Antibody variants against a DUF835 domain-containing protein

The target is a DUF835 domain-containing protein from Poribacteria bacterium.

Target sequence, whose residues carry no prefix below: MFQWNFQNNDDNILLDDISDEEQRCILEKVAKGLVRRRLTAPAIFFLEVCKPLNFLGSQFLIAIAPFVQSLLPLHDYRKFALIIERDSNVEELITLIEDFSKKEGKGAKGQEG

Starting antibody Fv, with heavy (H:) and light (L:) chains each numbered sequentially: VH: QVQLQESGPGLVKPSETLSLTCTVSGFSNRYEFFHWVRQAPGKGLEWLGVIGLDGFIFYNTPFTSRLTISVDTSKNQFSLKLSSVTAADTAVYYCARDENDPLKHWGQGTLVTVSS VL: EIVLTQSPDFQSVTPKEKVTITCRASQSVGTYLHWYQQKPDQSPKLLIKHASKLASGIPSRFSGSGSGTDFTLTINSLEAEDAATYYCQQNEYNEWTFGQGTKLEIK

Computed backbone of the complex, before any changes:
């Protein structure tokens, strides 16, 4: 367990420093990775459970790290952690997982045929 | 002034555990990441692993069975333990702070010698 | 594992000359390739980030180029203080790797 011990922070990345396009790109990478690994249902369940939690960053990141750590390189993981501090971005991630799951399901059926 | 400082014993016996601590001048946000890198005498740089304050951990594959990296935010420290050392683990060990990728801030390094 | 292979391993150069060091990745790393300078008994110092972006406080005689698998560090007019070992490093993947190093000496 760790405590946040912030000093004056002039050099940190802020959410507003990440463009809307890059935010969506990172969310899409995570969604595609989860769907490809057949984690759609558990990922959506986990995200819905975590939404009412206090999002003081560290608590939420501890909870999601096992799901995301293998999907993104560190440089994207850092941005993803900031992005999901907003509930609207968590909702967008859930939507993306659902959308990519539908596309992967269609592709899999086609291959079987 | 140096923001990161490695500390620990300079001599370790074979088969024992190498233990180092990096003291930082404080954490600036919850998304900071800290790395260990080593350099055997006359050789190149070798990345060992990374830890984040959020619990992100990744170890270089050859070290996954021997390496543990940990953080203690109440002491502004992160640590390295490398078990079952041999002469091949003799190196200068650096800690480094990850500033928006890549490594901008490095400690001074500490030489650890593995010898009987 | 991403292997970074630098060329040359060693180069002895005359001041004021242009120096080119290459780094080749075994797989694409996009632009997540960085360059460091290390002088004897010192910690590495960041020179170039993201293939081509000059780090803060680094002289403009240093430049970088490339993407994917082939990258170049250029010193346009070598100064005596540039005698050092240079490393490329990638972080496109979670397992970060360094090149083997290129040692530059002054004639």

Every structure and every effect on binding described here comes from computation, not from experiment.

Does proline in place of H:Asp98, in CDR-H3, weaken binding? Yes, it is predicted to, so the starting design remains the baseline, the best design so far. The aspartate forms a salt bridge with the target's Arg78. Proline has no charge to offer and also constrains the backbone, but the variant cannot be placed reliably on the target, so either explanation is an inference.

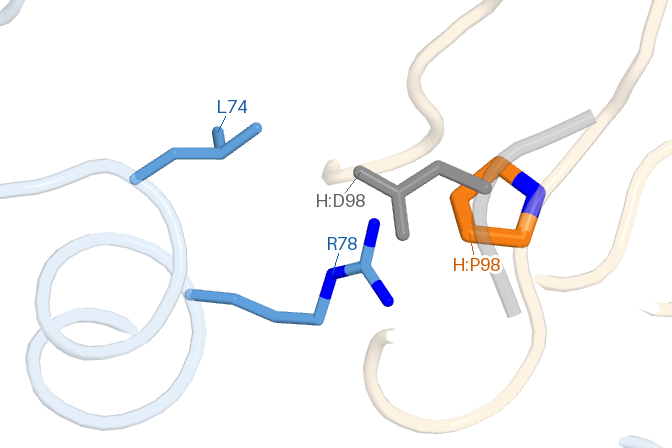
Proline (orange) in place of H:Asp98 (gray), with the target's Leu74 and Arg78 in blue. Only one of the repeated predictions is pictured each time, with dashes for its possible hydrogen bonds; some don't hold up in repeat predictions, and the text doesn't count them.

Does phenylalanine in place of H:Tyr31, in CDR-H1, make this a better binder? No, it is predicted to be about the same, and the baseline stands. Tyrosine lies against Leu61, Ala81, Leu82 and Glu85, and hydrogen-bonds to that glutamate. Phenylalanine, lacking the hydroxyl, gives up Glu85 but keeps the nonpolar neighbours and adds Phe6. The gain may offset the loss.

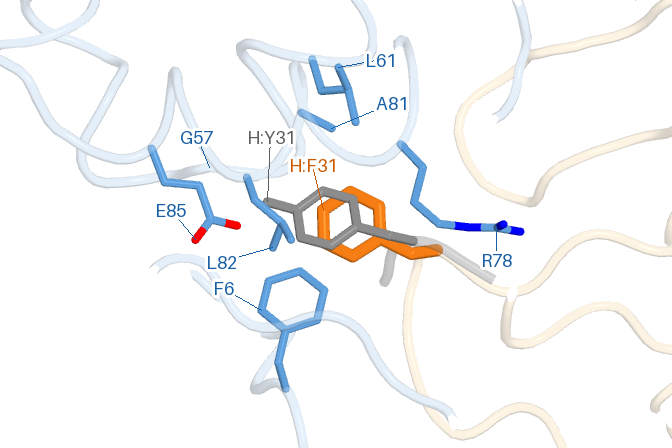
Phenylalanine in place of H:Tyr31, with the target's Phe6, Leu61, Ala81, Leu82 and Glu85.

Would you expect tryptophan in place of H:Ser28, in CDR-H1, to push affinity up or down? Neither, by the prediction, and serine stays. Its hydrogen bond to Asn12 is exchanged for a glancing touch on Trp4. A large ring generally pays off when it is buried, and this one seems to find little to cover.

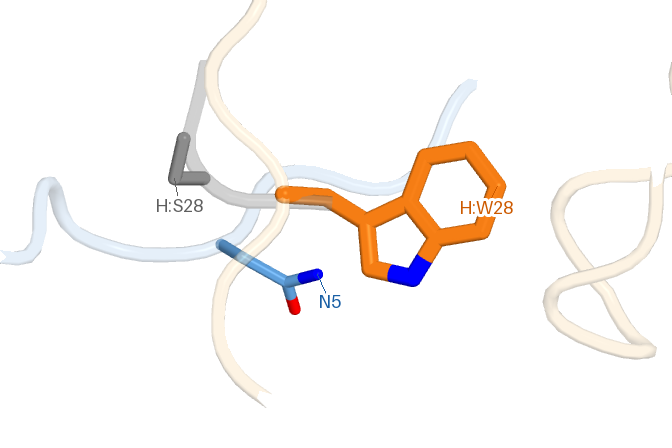
Tryptophan in place of H:Ser28, with the target's Asn5 and the old binder laid onto the new pose.

Does phenylalanine in place of H:Arg30, in CDR-H1, improve complementarity with the target? No, computed binding is essentially unchanged, and so the baseline holds. Arginine rests on Gly57 and forms a salt bridge with Glu85, whereas phenylalanine lies against Phe6, Ser58 and Leu61. Neighbouring H:Tyr31 also stops packing against Glu85. This looks like an even trade of charge pairing for mostly nonpolar contact.

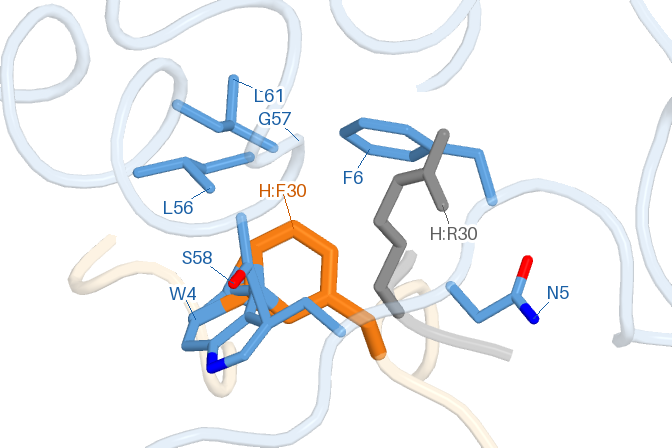
Phenylalanine in place of H:Arg30, with the target's Phe6, Gly57, Ser58 and Leu61.

Does histidine in place of L:Glu92, in CDR-L3, weaken binding? Yes, in the model it does, and the substitution is dropped. The glutamate's hydrogen bond to His75 gives way to one made through the backbone. Farther off, H:Tyr31 loses its packing against Glu85, and H:Asp54 its packing against Leu61. The cost could lie in the missing carboxylate, in these heavy-chain changes, or in both.

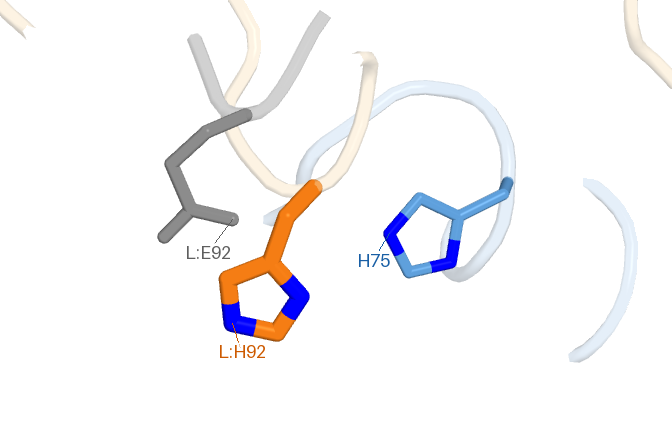
Histidine in place of L:Glu92, with the target's His75.

Is the antibody a better binder with asparagine in place of H:Asp54, in CDR-H2? No, the prediction is much the same, so aspartate is kept. The two side chains are alike in shape and both sit against Leu61 and Tyr77, but only aspartate hydrogen-bonds to Tyr77. That suggests neither the bond nor the negative charge adds much on balance.

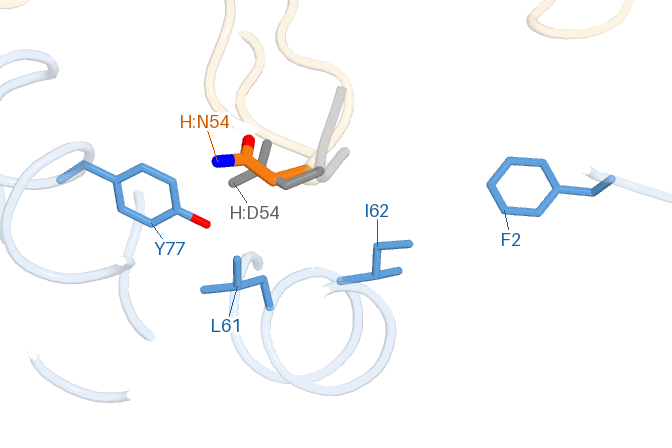
Asparagine in place of H:Asp54, with the target's Phe2, Leu61, Ile62 and Tyr77.

Which way would you say serine in place of L:Asn94, in CDR-L3, moves affinity? Up, the model predicts, and this variant becomes the baseline. Asparagine leans on Pro73 and hydrogen-bonds to the backbone of Leu74, while serine only grazes Leu72 and Pro73. H:Tyr31 loses its packing against Glu85 as well. These thinner contacts do not explain the gain, though a smaller residue may fit more easily beside this target loop.

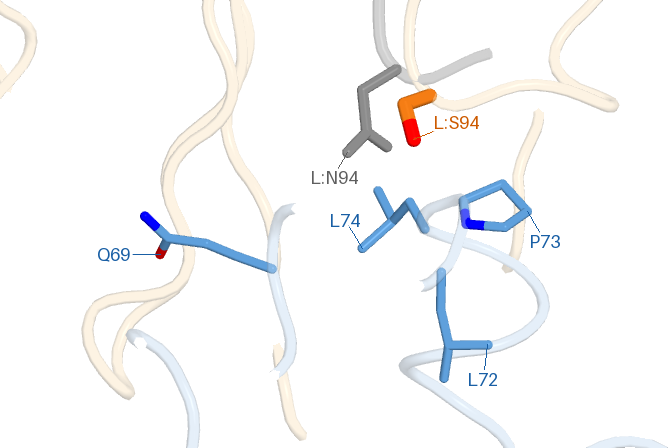
Serine in place of L:Asn94, with the target's Gln69, Leu72, Pro73 and Leu74.

Does serine in place of L:Asn91, also in CDR-L3, improve the fit at the interface? Yes, predicted binding improves, and the baseline now carries both serines. Asparagine brushes Pro73 and His75, and serine brushes only His75. No new contact accounts for the result. Possibly the shorter side chain eases crowding, or spares the cost of stripping water from an amide that gains little in return.

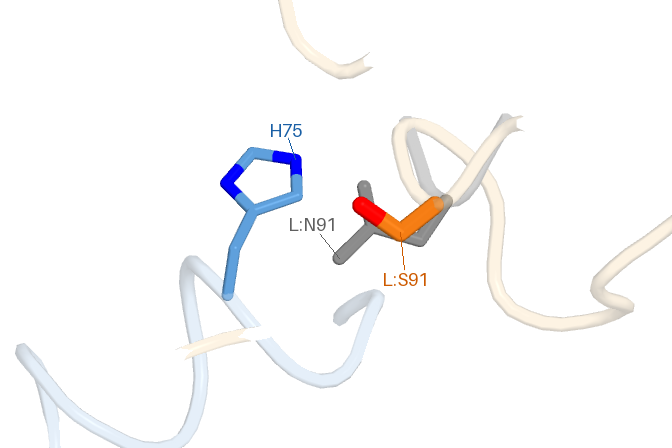
Serine in place of L:Asn91, with the target's His75.

With both serines present, does histidine in place of L:Glu92 weaken binding? No, modelled binding looks unaffected, and the baseline keeps its glutamate. That residue now hydrogen-bonds to His75 through both side chain and backbone, and histidine preserves the backbone bond. The heavy-chain losses of the earlier round do not recur, which suggests that the cost of this substitution depends on its surroundings and that the carboxylate is not essential.

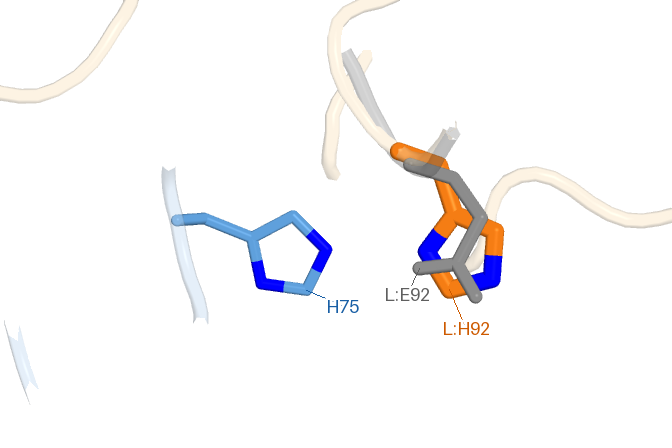
Histidine in place of L:Glu92, shown with His75 of the target.

Does threonine in place of H:Glu99, in CDR-H3, make a better binder? No, a worse one by the prediction, so it is set aside. Glutamate sits close to the target's Asp11, and removing a like charge should in principle relieve repulsion. But threonine only skims Asp11 and Arg78, the binder shifts on the target, and H:Asp101 loses its salt bridge to Arg78. The short, branched side chain may reshape the loop at a cost greater than any relief.

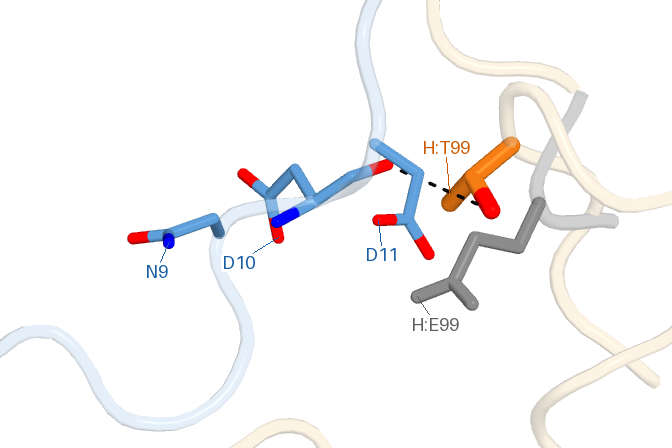
Threonine in place of H:Glu99, with the target's Asn9, Asp10 and Asp11.

In your view, does tryptophan in place of H:Leu53, in CDR-H2, raise or lower affinity? Neither, it seems from the computation, and leucine remains. Leucine rests against Trp4, whereas the larger tryptophan finds no stable partner on the target. Since the contact goes without evident penalty, it is probably a minor one.

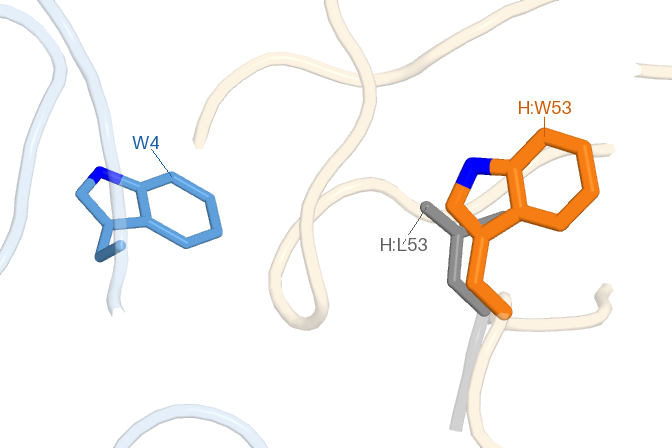
Tryptophan in place of H:Leu53, with the target's Trp4.

Does tyrosine in place of H:Arg30 improve complementarity at the interface? No, expected binding stays about level, and the baseline is unchanged. The salt bridge to Glu85 becomes a hydrogen bond, and the ring settles against Ser58 and Leu61. As with phenylalanine, added packing appears to do no more than replace what arginine supplies.

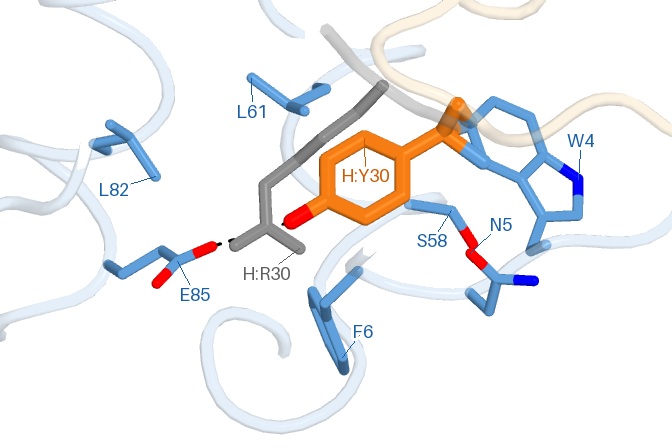
Tyrosine in place of H:Arg30, with the target's Ser58, Leu61 and Glu85.

Does isoleucine in place of L:Trp96, in CDR-L3, weaken binding? Yes, predicted binding falls sharply, and tryptophan is retained. Its broad ring lies against Leu74, while isoleucine makes no lasting contact with the target. H:Asp101 gains packing against His75, which evidently does not compensate. Being hydrophobic seems insufficient here without the size and shape to reach Leu74.

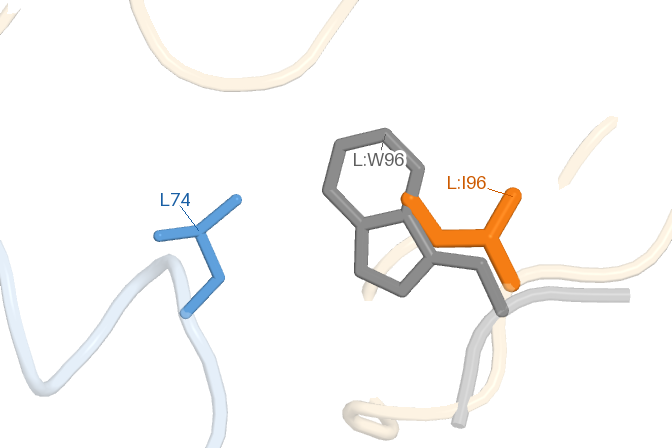
Isoleucine in place of L:Trp96, with the target's Leu74.

Does leucine in place of H:Tyr31 make this antibody a better binder? Yes, it is predicted to, and leucine joins the baseline. Going into this round, tyrosine packs only against Leu82, and its replacement lightly touches Leu61, Tyr77 and Ala81. The binder shifts, and H:Arg30 exchanges its salt bridge with Glu85 for packing against Asn12. Since phenylalanine makes no clear difference in the starting design, the gain may come from removing the ring and letting the binder resettle, though the contacts alone do not establish this.

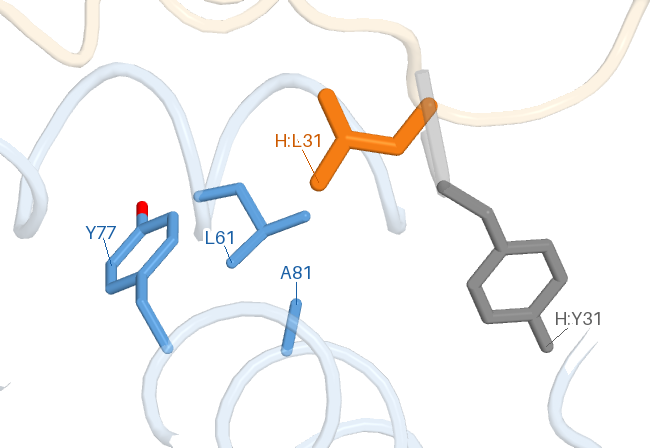
Leucine in place of H:Tyr31, with the target's Leu61, Tyr77 and Ala81 and the old binder laid onto the new pose.

Would you expect glutamine in place of H:Asp98 to send affinity up or down? Down, and by a large predicted margin, so aspartate stays. Neutral glutamine cannot form the salt bridge to Arg78 and makes only faint contact with Asp11, Leu74 and Arg78. The binder moves, parting H:Arg30 from Asn12 and H:Asn100 from Ile13. Together with the proline result, this points to a need for a negative charge facing Arg78.

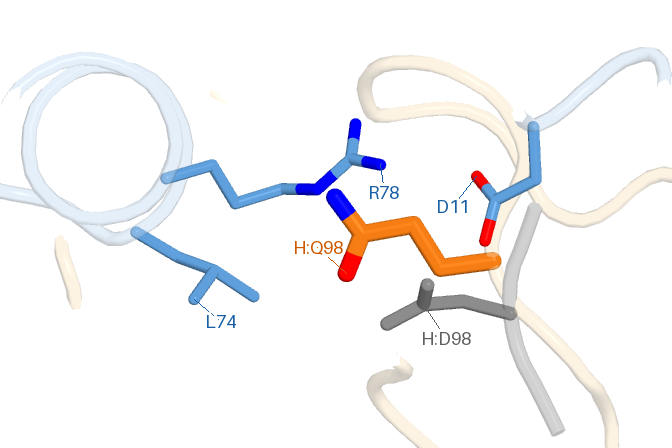
Glutamine in place of H:Asp98, with the target's Asp11, Leu74 and Arg78.

The best design overall has serine in place of L:Asn94, serine in place of L:Asn91 and leucine in place of H:Tyr31. It is predicted to bind far better than the starting design, and its interface is modelled with confidence.

Its sequence: VH: QVQLQESGPGLVKPSETLSLTCTVSGFSNRLEFFHWVRQAPGKGLEWLGVIGLDGFIFYNTPFTSRLTISVDTSKNQFSLKLSSVTAADTAVYYCARDENDPLKHWGQGTLVTVSS VL: EIVLTQSPDFQSVTPKEKVTITCRASQSVGTYLHWYQQKPDQSPKLLIKHASKLASGIPSRFSGSGSGTDFTLTINSLEAEDAATYYCQQSEYSEWTFGQGTKLEIK

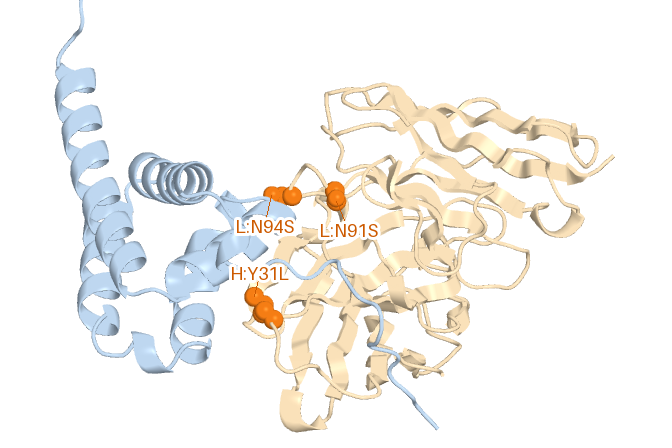
The whole final complex, with the target in pale blue, the binder in pale orange and the side chains that differ from the start as orange spheres.

Above all, the predictions favor a binder that meets the target's Arg78 with negative charge and its Leu74 with a large aromatic ring. H:Asp98 and L:Trp96 do this, and the largest predicted losses come from replacing them. H:Asp101 also pairs with Arg78, and H:Glu99, which hydrogen-bonds to Asn9 in the final model, is preferred to threonine despite lying near Asp11.

Other contacts in that model are untested by substitution. The rings of H:Phe33 and H:Phe56 cover Leu74 and Tyr77, L:Tyr32 hydrogen-bonds to His75, and the backbone of H:Ile57 bonds to Gln69. Near the target's N-terminus, H:Phe27 lies against Trp4, while H:Asn100 and L:Lys49 engage Asp11.

Around this core, the predictions favor smaller side chains that touch the target only lightly, namely L:Ser91, L:Ser94 and H:Leu31. Aromatic replacements for H:Ser28, H:Arg30 or H:Leu53 bring no computed gain, H:Asp54 tolerates asparagine, and histidine in place of L:Glu92 is neutral at best. What the predictions advise against is removing the charge at H:Asp98, shrinking L:Trp96, or altering CDR-H3 in a way that breaks a salt bridge to Arg78.